The target is D-aminoacyl-tRNA deacylase: MKIVLQRSQHASVSVDGKIVGQIERGLVALIGIGHEDTEATASALADKTAGLRIFSDDNGKMERNVIDAGGDVLAISQFTLLADCRKGRRPAFTDAAPPDRANELYEHYVSELRKTGLSVPCGIFAADMAVSLTNDGPVTIILEL

The starting design is a 67-residue minibinder: GRRRVEVSTRDTSDALEELYDAMEENADEDDEDEEFEATFEDDDGIRVTIIVGAKRNTFKFRFRSAR

Predicted starting complex, target first:
């Protein structure tokens, strides 16, 4: 399972020109689900996401997680995130889980985040989505398990 | 350009601060797109990659379904 986190301001996701999810401050999470992933994988990465201390306290130290910072998580399922380009010039999506399983684990990841008290606006699974964000930093975190 | 930085920790907050320290010491004022990267495995076995840069920007991405 691969998560790309972007520390963000003013982030939104649109489908057919309509905003379906947005946050003012926090993280944009792009979520890729592979064949070997389980509910335990999704839970571990959700716990990691919520607990990452990558927001500044009043002294400029990275002591706050997204919850402490009063931020939200915009969660977006990204089918192509697990593209394997190492063996050729074209991406191969053989590591990606079937859509029904990918959606189940994406929803599990989102559910685990919401249990922490976070607001987690979402995109629409498998839709043609447009994501807009303003970088905060920029700081990008890539989590792989 | 992107520079790889060796970090001395498995804690993400400490690694991010080490990465910012390296950026402050080594940043090329003429390369406004310069990024600094560190990769490590944390105590839970999660592979963590951190990428930082100097410029704020607005991104737009399009994600297409597999259909």
């Amino acid at each position: 399972m691969k998560i790309v986190l972007q520390r963000s301001q003013h982030a939104s996701v649109s489908v057919d020109g309509k905003i379906v999810g947005q946050i003012e401050r926090g993280l944009v999470a792009l979520i890729g689900i592979g064949h070997e992933d389980t509910e335990a994988t999704a839970s571990a990465l959700a716990d990691k996401t919520a607990g990452l201390r990558i927001f500044s306290d009043d002294n400029g130290k990275m002591e706050r997680n997204v919850i402490d910072a009063g931020g939200d998580v915009l969660a977006i399922s990204q089918f192509t995130l697990l593209a394997d380009c190492r063996k050729g010039r074209r991406p191969a999506f053989t590591d990606a889980a079937p859509p029904d399983r990918a959606n189940e684990l994406y929803e599990h990841y989102v559910s685990e985040l919401r249990k922490t008290g976070l607001s987690v606006p979402c995109g629409i699974f498998a839709a043609d989505m447009a994501v807009s964000l303003t970088n905060d930093g920029p700081v990008t975190i890539i989590l792989e398990l | 350009g992107r520079r790889r930085v060796e970090v001395s920790t498995r804690d993400t907050s400490d690694a991010l601060e080490e990465l910012y320290d390296a950026m402050e010491e080594n940043a090329d004022e003429d390369d406004e797109d310069e990024e600094f990267e560190a990769t490590f495995e944390d105590d839970d076995g999660i592979r963590v990659t951190i990428i930082v840069g100097a410029k704020r920007n607005t991104f737009k991405f399009r994600f297409r379904s597999a259909r």

The site centers on two target strands. Binder strand 3 pairs with the target's Thr140 to Glu144, and binder strand 4 with its Met129 to Asn135, while the binder's first helix rests against target Leu52, Arg53, Ile54 and Met62. All structures and binding outcomes here come from computation, not experiment.

Each variant mutates the binder and is compared with the reference, the best design so far.

How do D11F, F61Y and F63W change affinity for the target?

Prediction: They probably lower it. Binder position 11 loses its salt bridge to target Arg53. Strand 4 also slips by two residues: Tyr61 pairs with target Leu133 instead of Val131, and Trp63 with Val131 instead of Met129, leaving behind the target's Ile76 and Gln78.

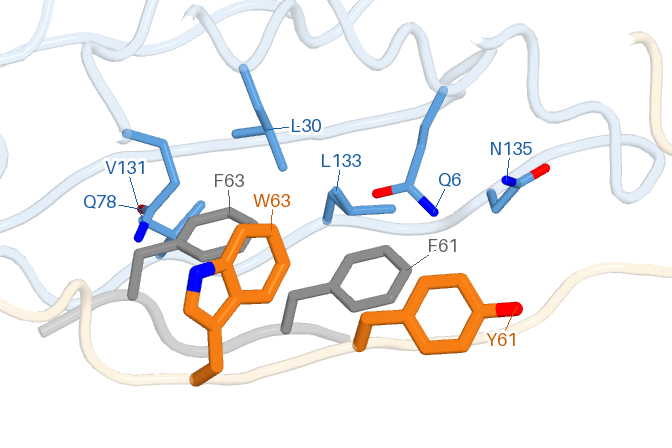
F63W and F61Y near target Leu30, Val131 and Leu133, with the old binder laid onto the new pose (old side chains gray, new ones orange, target residues blue). Dashes in these pictures mark polar contacts in a single prediction; a bond that most other predictions lack is treated as absent in the text.

What is the expected effect of G45I, R47H, N57Q and F63V on binding?

Prediction: They are expected to diminish it greatly. The variant cannot be placed reliably, so its contacts are unknown. Valine may be too small to replace binder Phe63 against target Leu30, Ile76, Gln78 and Val131, but any of the mutations could contribute.

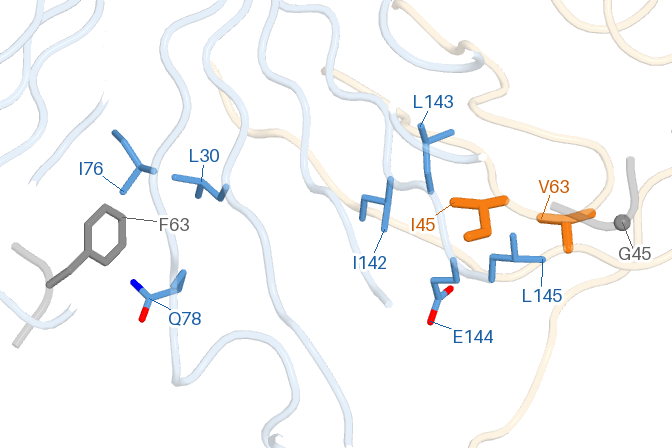
F63V and G45I, laid onto the reference pose, near target Leu30, Ile76 and Leu145.

Does binding survive F59R, R62E and S65V intact?

Prediction: Yes, and modelled binding improves, making this variant the reference. Binder Ser65 only grazed the target, whereas Val65 nestles against its Ile76, Gln78 and Met129 and pairs with the Met129 backbone. Binder Glu62 gains contact with target Ser132, while Arg59 gives up phenylalanine's packing and pairs with target Asn135 instead of Leu133. The strand has slipped again, but now valine fills the place that binder Phe63 vacates, which may explain the gain.

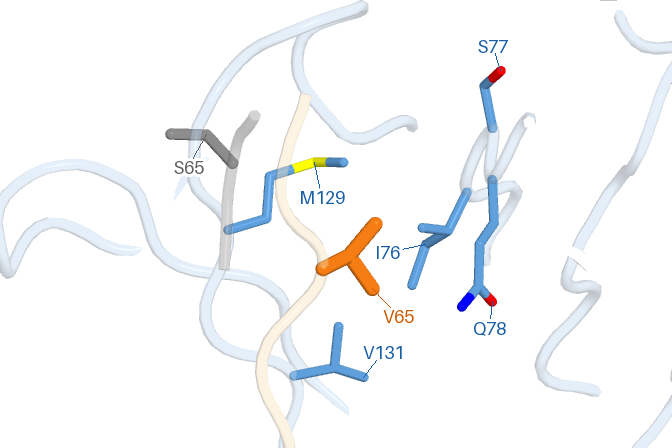
S65V near target Ile76, Gln78 and Met129, with the old binder laid onto the new pose.

How do S13T, V52K and K60N change affinity?

Prediction: They probably lower it. Binder Ser13 sat snugly against target Arg53 and Met62, which the branched threonine only brushes. New contacts, from binder Lys52 to target Val139 and binder Asn60 to target Thr134, apparently do not compensate.

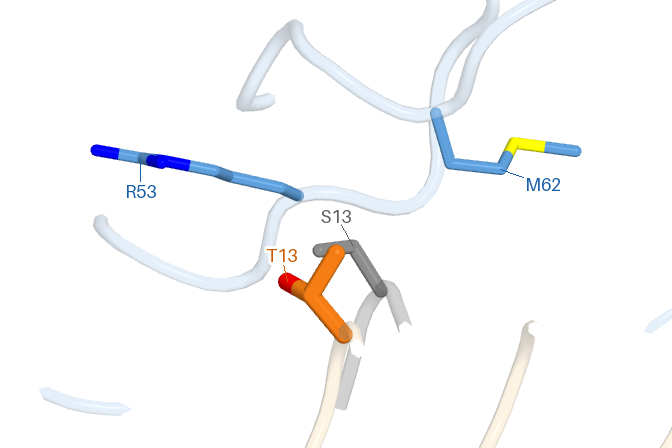
S13T beside target Arg53 and Met62.

What should E17Y, I50T, E62Q and R67Y do to binding?

Prediction: They are expected to diminish it sharply. The contacts do not explain this, since the first three positions keep their partners and binder Tyr67 adds target Phe79, Pro99 and Phe125. One possibility is that polar Thr50 on the binder suits the target's nonpolar Ile141 poorly.

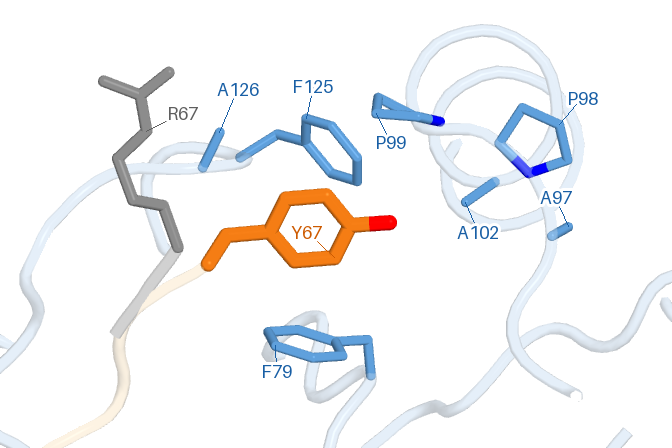
R67Y near target Phe79, Pro99, Phe125 and Ala126.

Does binding survive R2E, I50H, G53K and K60N intact?

Prediction: No, it probably weakens, though no lost contact accounts for it. Binder Lys53 settles against target Pro138, binder Asn60 hydrogen-bonds to target Thr134, and position 2 stays off the interface. Binder His50 still meets target Ile141, again putting a more polar group on a hydrophobic surface.

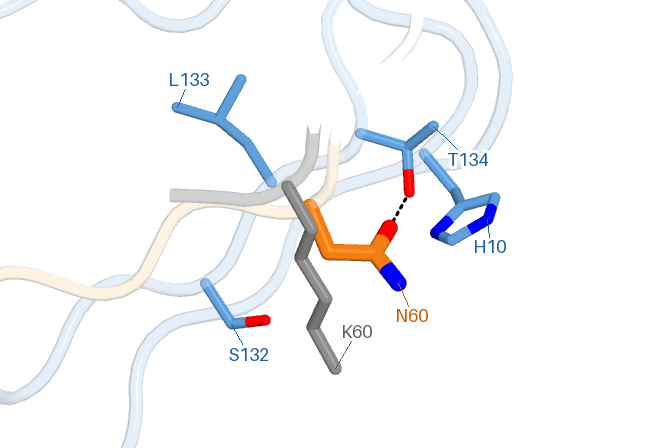
K60N beside target Ser132, Leu133 and Thr134.

How do R2L, K55Q and R56A change affinity?

Prediction: They probably leave it about the same, and the reference stays. Binder Leu2 and Gln55 hardly reach the target. Removing binder Arg56 costs a salt bridge to target Asp136 but also takes a positive charge away from target Arg7, so the effects may cancel.

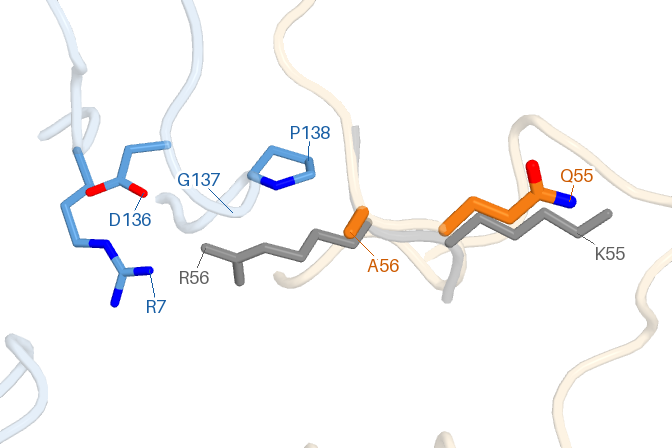
R56A and K55Q near target Arg7, Asp136 and Gly137.

What is the expected effect of T12P, T58S and F61V?

Prediction: They are expected to enhance binding, and all are carried forward. Binder Val61 keeps its backbone pairing and side-chain contact with target Leu133, though it no longer reaches Asn135. Binder Pro12 stays on target Leu52, position 58 remains peripheral, and binder Thr49 gains packing against target Ile142. Valine's preference for strands and proline's fit near helix starts may help, but neither is tested alone.

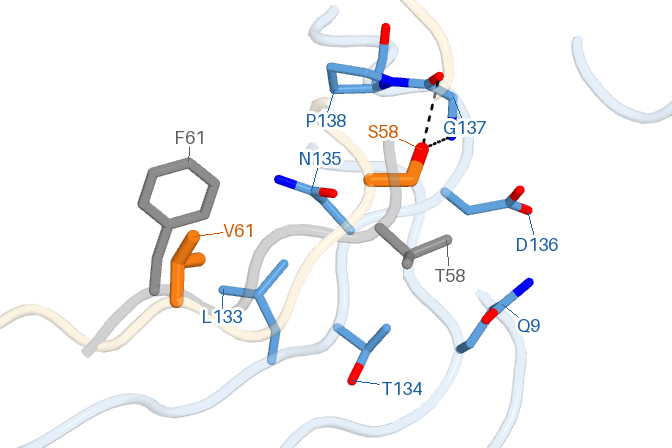
F61V and T58S along target Leu133, Asn135 and Asp136.

Does binding come through S13N, V61K, F63T and A66F intact?

Prediction: No, it is predicted to weaken greatly. Binder Lys61 and Thr63 keep their backbone hydrogen bonds, but the side-chain packing against target Leu30, Val131 and Leu133 disappears, suggesting that strand pairing needs hydrophobic support. Binder Asn13 trades packing for a hydrogen bond at target Met62, and position 66 remains marginal.

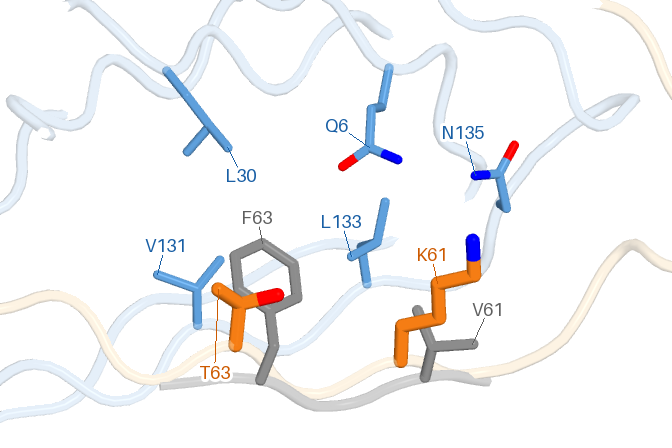
F63T and V61K near target Leu30, Val131 and Leu133.

How do L16Y, I46P, R47F and K55S change affinity?

Prediction: They probably lower it greatly, and no dependable bound structure emerges. In the reference, binder Leu16 lies against target Ile54, Met62 and Val139, and binder Ile46 against target Leu45, Lys48, Leu143 and Leu145. Tyrosine may crowd the first patch, while proline, lacking a backbone NH, may disrupt strand 3.

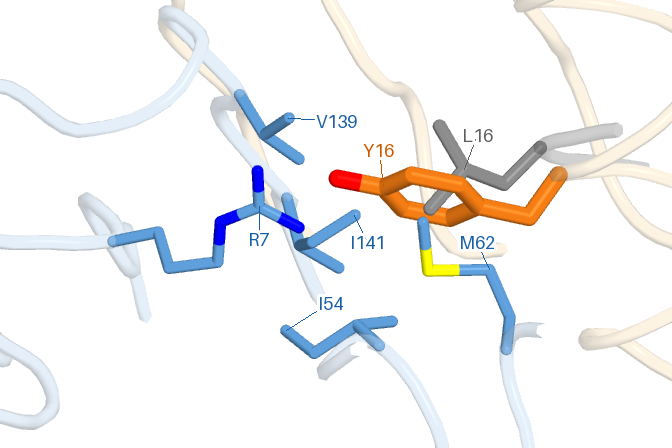
L16Y, laid onto the reference pose, near target Ile54, Met62 and Val139.

What should D43E, K55M and N57R do to binding?

Prediction: They are expected to have little effect and are not kept. Binder Arg57 gains a backbone hydrogen bond with target Gly137, without evident benefit. The binder's loop positions 43 and 55 make little or no contact before or after.

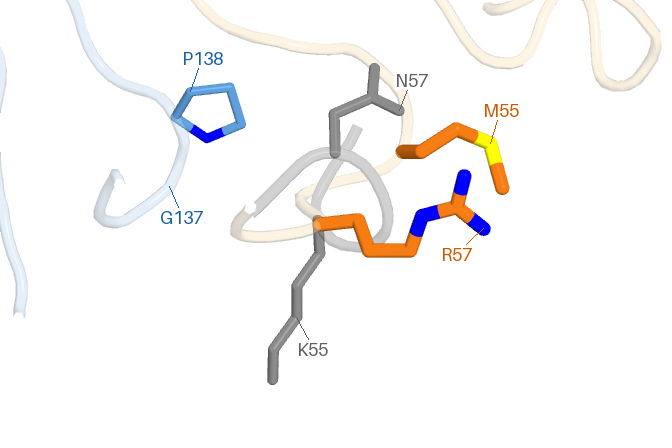
N57R and K55M beside target Gly137 and Pro138.

Does binding survive S13A, E17R and N57R intact?

Prediction: Yes, it is probably about as strong, and the reference stands. Binder positions 13 and 17 both let go of target Met62, although Ala13 still meets target Arg53. Either the Met62 contacts matter little, or the backbone bond from binder Arg57 to target Gly137 offsets their loss.

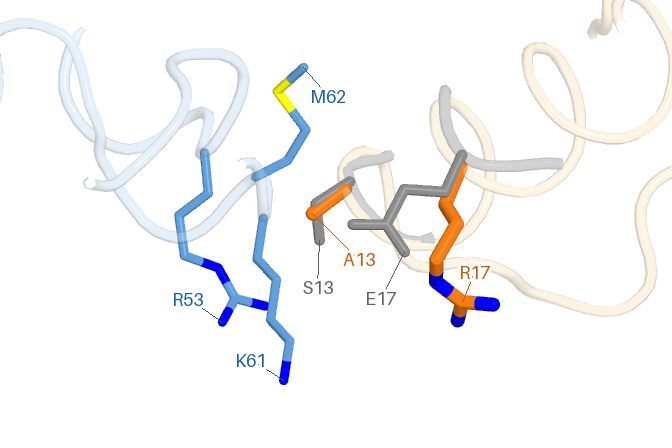
S13A and E17R near target Arg53, Lys61 and Met62.

How do N26Y, A54R, R56G and A66P change affinity?

Prediction: They probably raise it, and this variant becomes the reference. Binder Arg56 had no lasting contact by this stage, whereas Gly56 forms a backbone hydrogen bond with target Gly137, perhaps because glycine lets the loop bend closer. The binder's Arg54 and Pro66 only skim the target, its Tyr26 stays clear, and its Phe63 loses touch with target Leu133. No single mutation can take the credit.

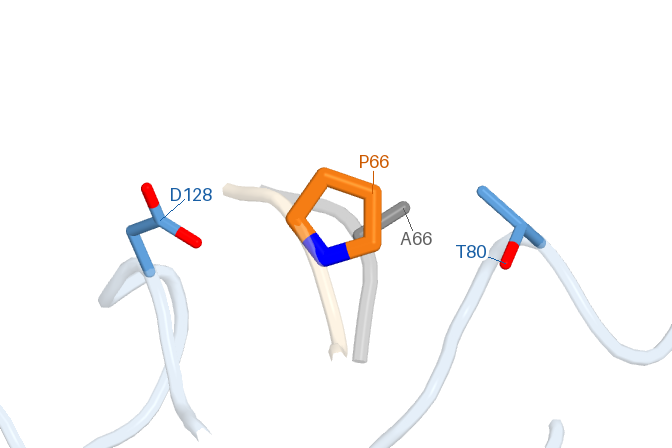
A66P near target Thr80 and Asp128.

What is the expected effect of P12N, I50V and F63A?

Prediction: They are expected to diminish binding greatly. Binder Ala63 keeps its backbone pairing but cannot cover target Leu30 and Val131 as the ring did. The helix also loosens, with position 12 leaving target Leu52 and its neighbors losing contacts with target Arg53 and Met62. Binder Val50 still reaches target Ile141.

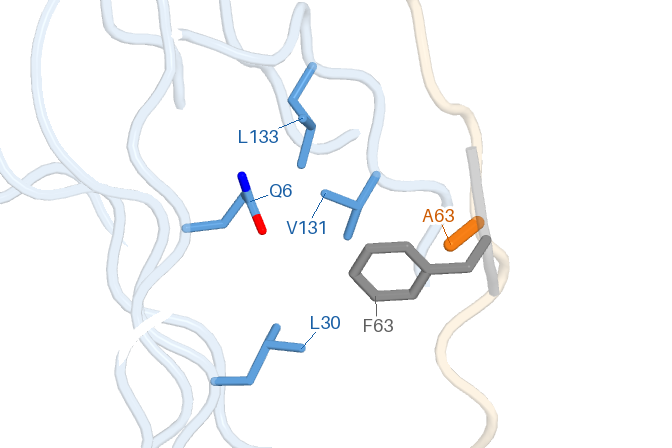
F63A near target Leu30, Val131 and Leu133.

Does binding come through P12L, Y20N, T49M and F63E intact?

Prediction: No, it probably weakens. Binder Glu63 hydrogen-bonds to target Gln78, apparently a poor exchange for hydrophobic contact with Leu30 and Val131. The binder's Leu12 and Met49 keep their partners, but its Asn20 loses an already faint contact, and the helix sheds interactions with target Arg53, Ile54 and Met62.

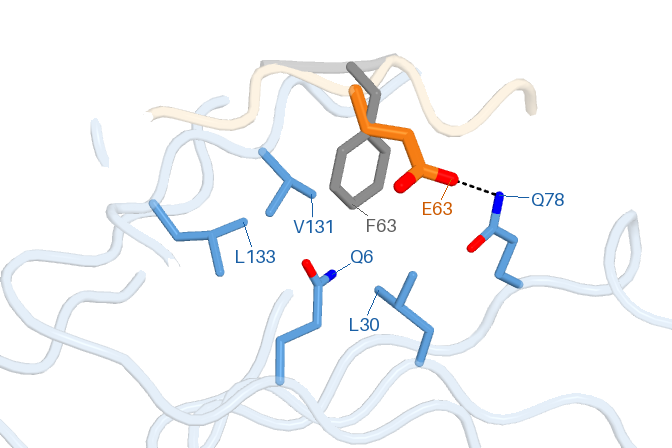
F63E near target Leu30, Gln78 and Val131.

How do A27G, N57R and K60E change affinity?

Prediction: They probably leave it about unchanged and are not carried forward. Binder Glu60 hydrogen-bonds to and rests against target Thr134, which lysine only brushed, yet this seems to add little. Binder position 57 keeps its backbone bond to target Gly137, and position 27 stays outside the interface.

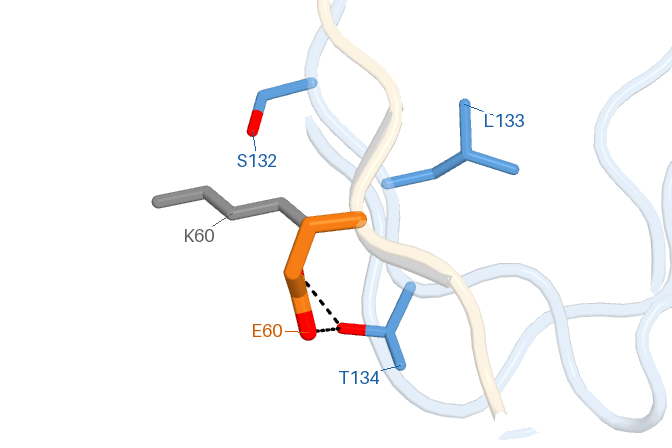
K60E beside target Ser132, Leu133 and Thr134.

What should I50L, S58L and K60W do to binding?

Prediction: They are expected to diminish it severely, and the variant's placement is too uncertain to read. Leucine cannot make the side-chain hydrogen bond that binder Ser58 now offers the backbone of target Gly137. A different shape at binder position 50, against target Ile141, or a bulky tryptophan at 60 may also hurt.

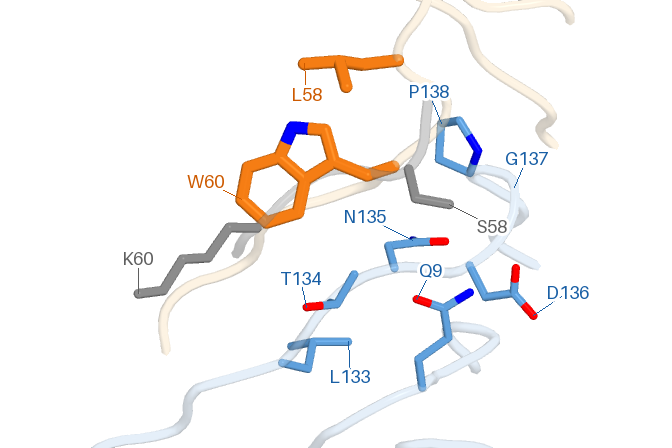
S58L and K60W, laid onto the reference pose, near target Thr134, Asn135 and Gly137.

The best design carries T12P, N26Y, A54R, R56G, T58S, F59R, F61V, R62E, S65V and A66P. It has a confidently modelled interface and is predicted to bind far better than the start.

Its sequence is: GRRRVEVSTRDPSDALEELYDAMEEYADEDDEDEEFEATFEDDDGIRVTIIVGRKGNSRKVEFRVPR

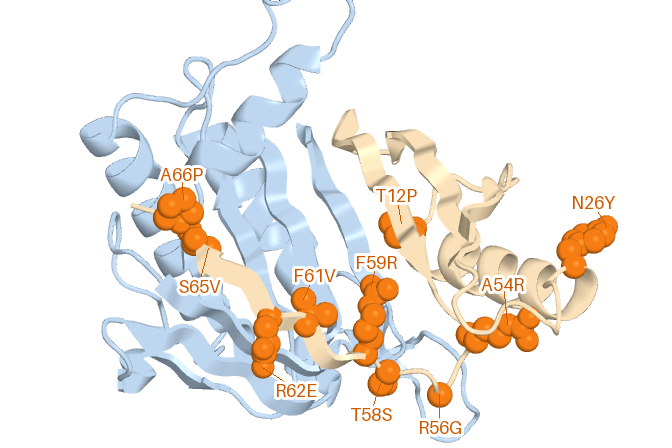
The final complex, with the target pale blue, the binder pale orange and side chains that differ from the start as orange spheres.

The predictions favor a binder that pairs with both target strands and supports that pairing with nonpolar side chains. On strand 4, this means Val61 against target Leu133, Phe63 against target Leu30 and Val131, and Val65 against target Gln78 and Met129. On strand 3, Ile46 and Val48 cover the patch around target Leu143, and Ile50 meets target Ile141. Every variant that replaces binder Phe63 or Ile50 fares worse, although each also carries other mutations.

Between the strands, the favored loop has small residues, Gly56 and Ser58, that hydrogen-bond to target Gly137. The helix sets compact Pro12 and Ser13 and hydrophobic Leu16 against target Leu52, Arg53, Ile54 and Met62. Salt bridges from binder Asp42, Arg47 and Arg64 reach target Lys48, Glu144 and Asp128, respectively, though their individual worth is untested.

The predictions argue against polar side chains at binder positions 50, 61 and 63, a small residue at 63, proline within strand 3 and bulk at 58. They give little reason to trade hydrophobic packing for extra hydrogen bonds at the edge of the site.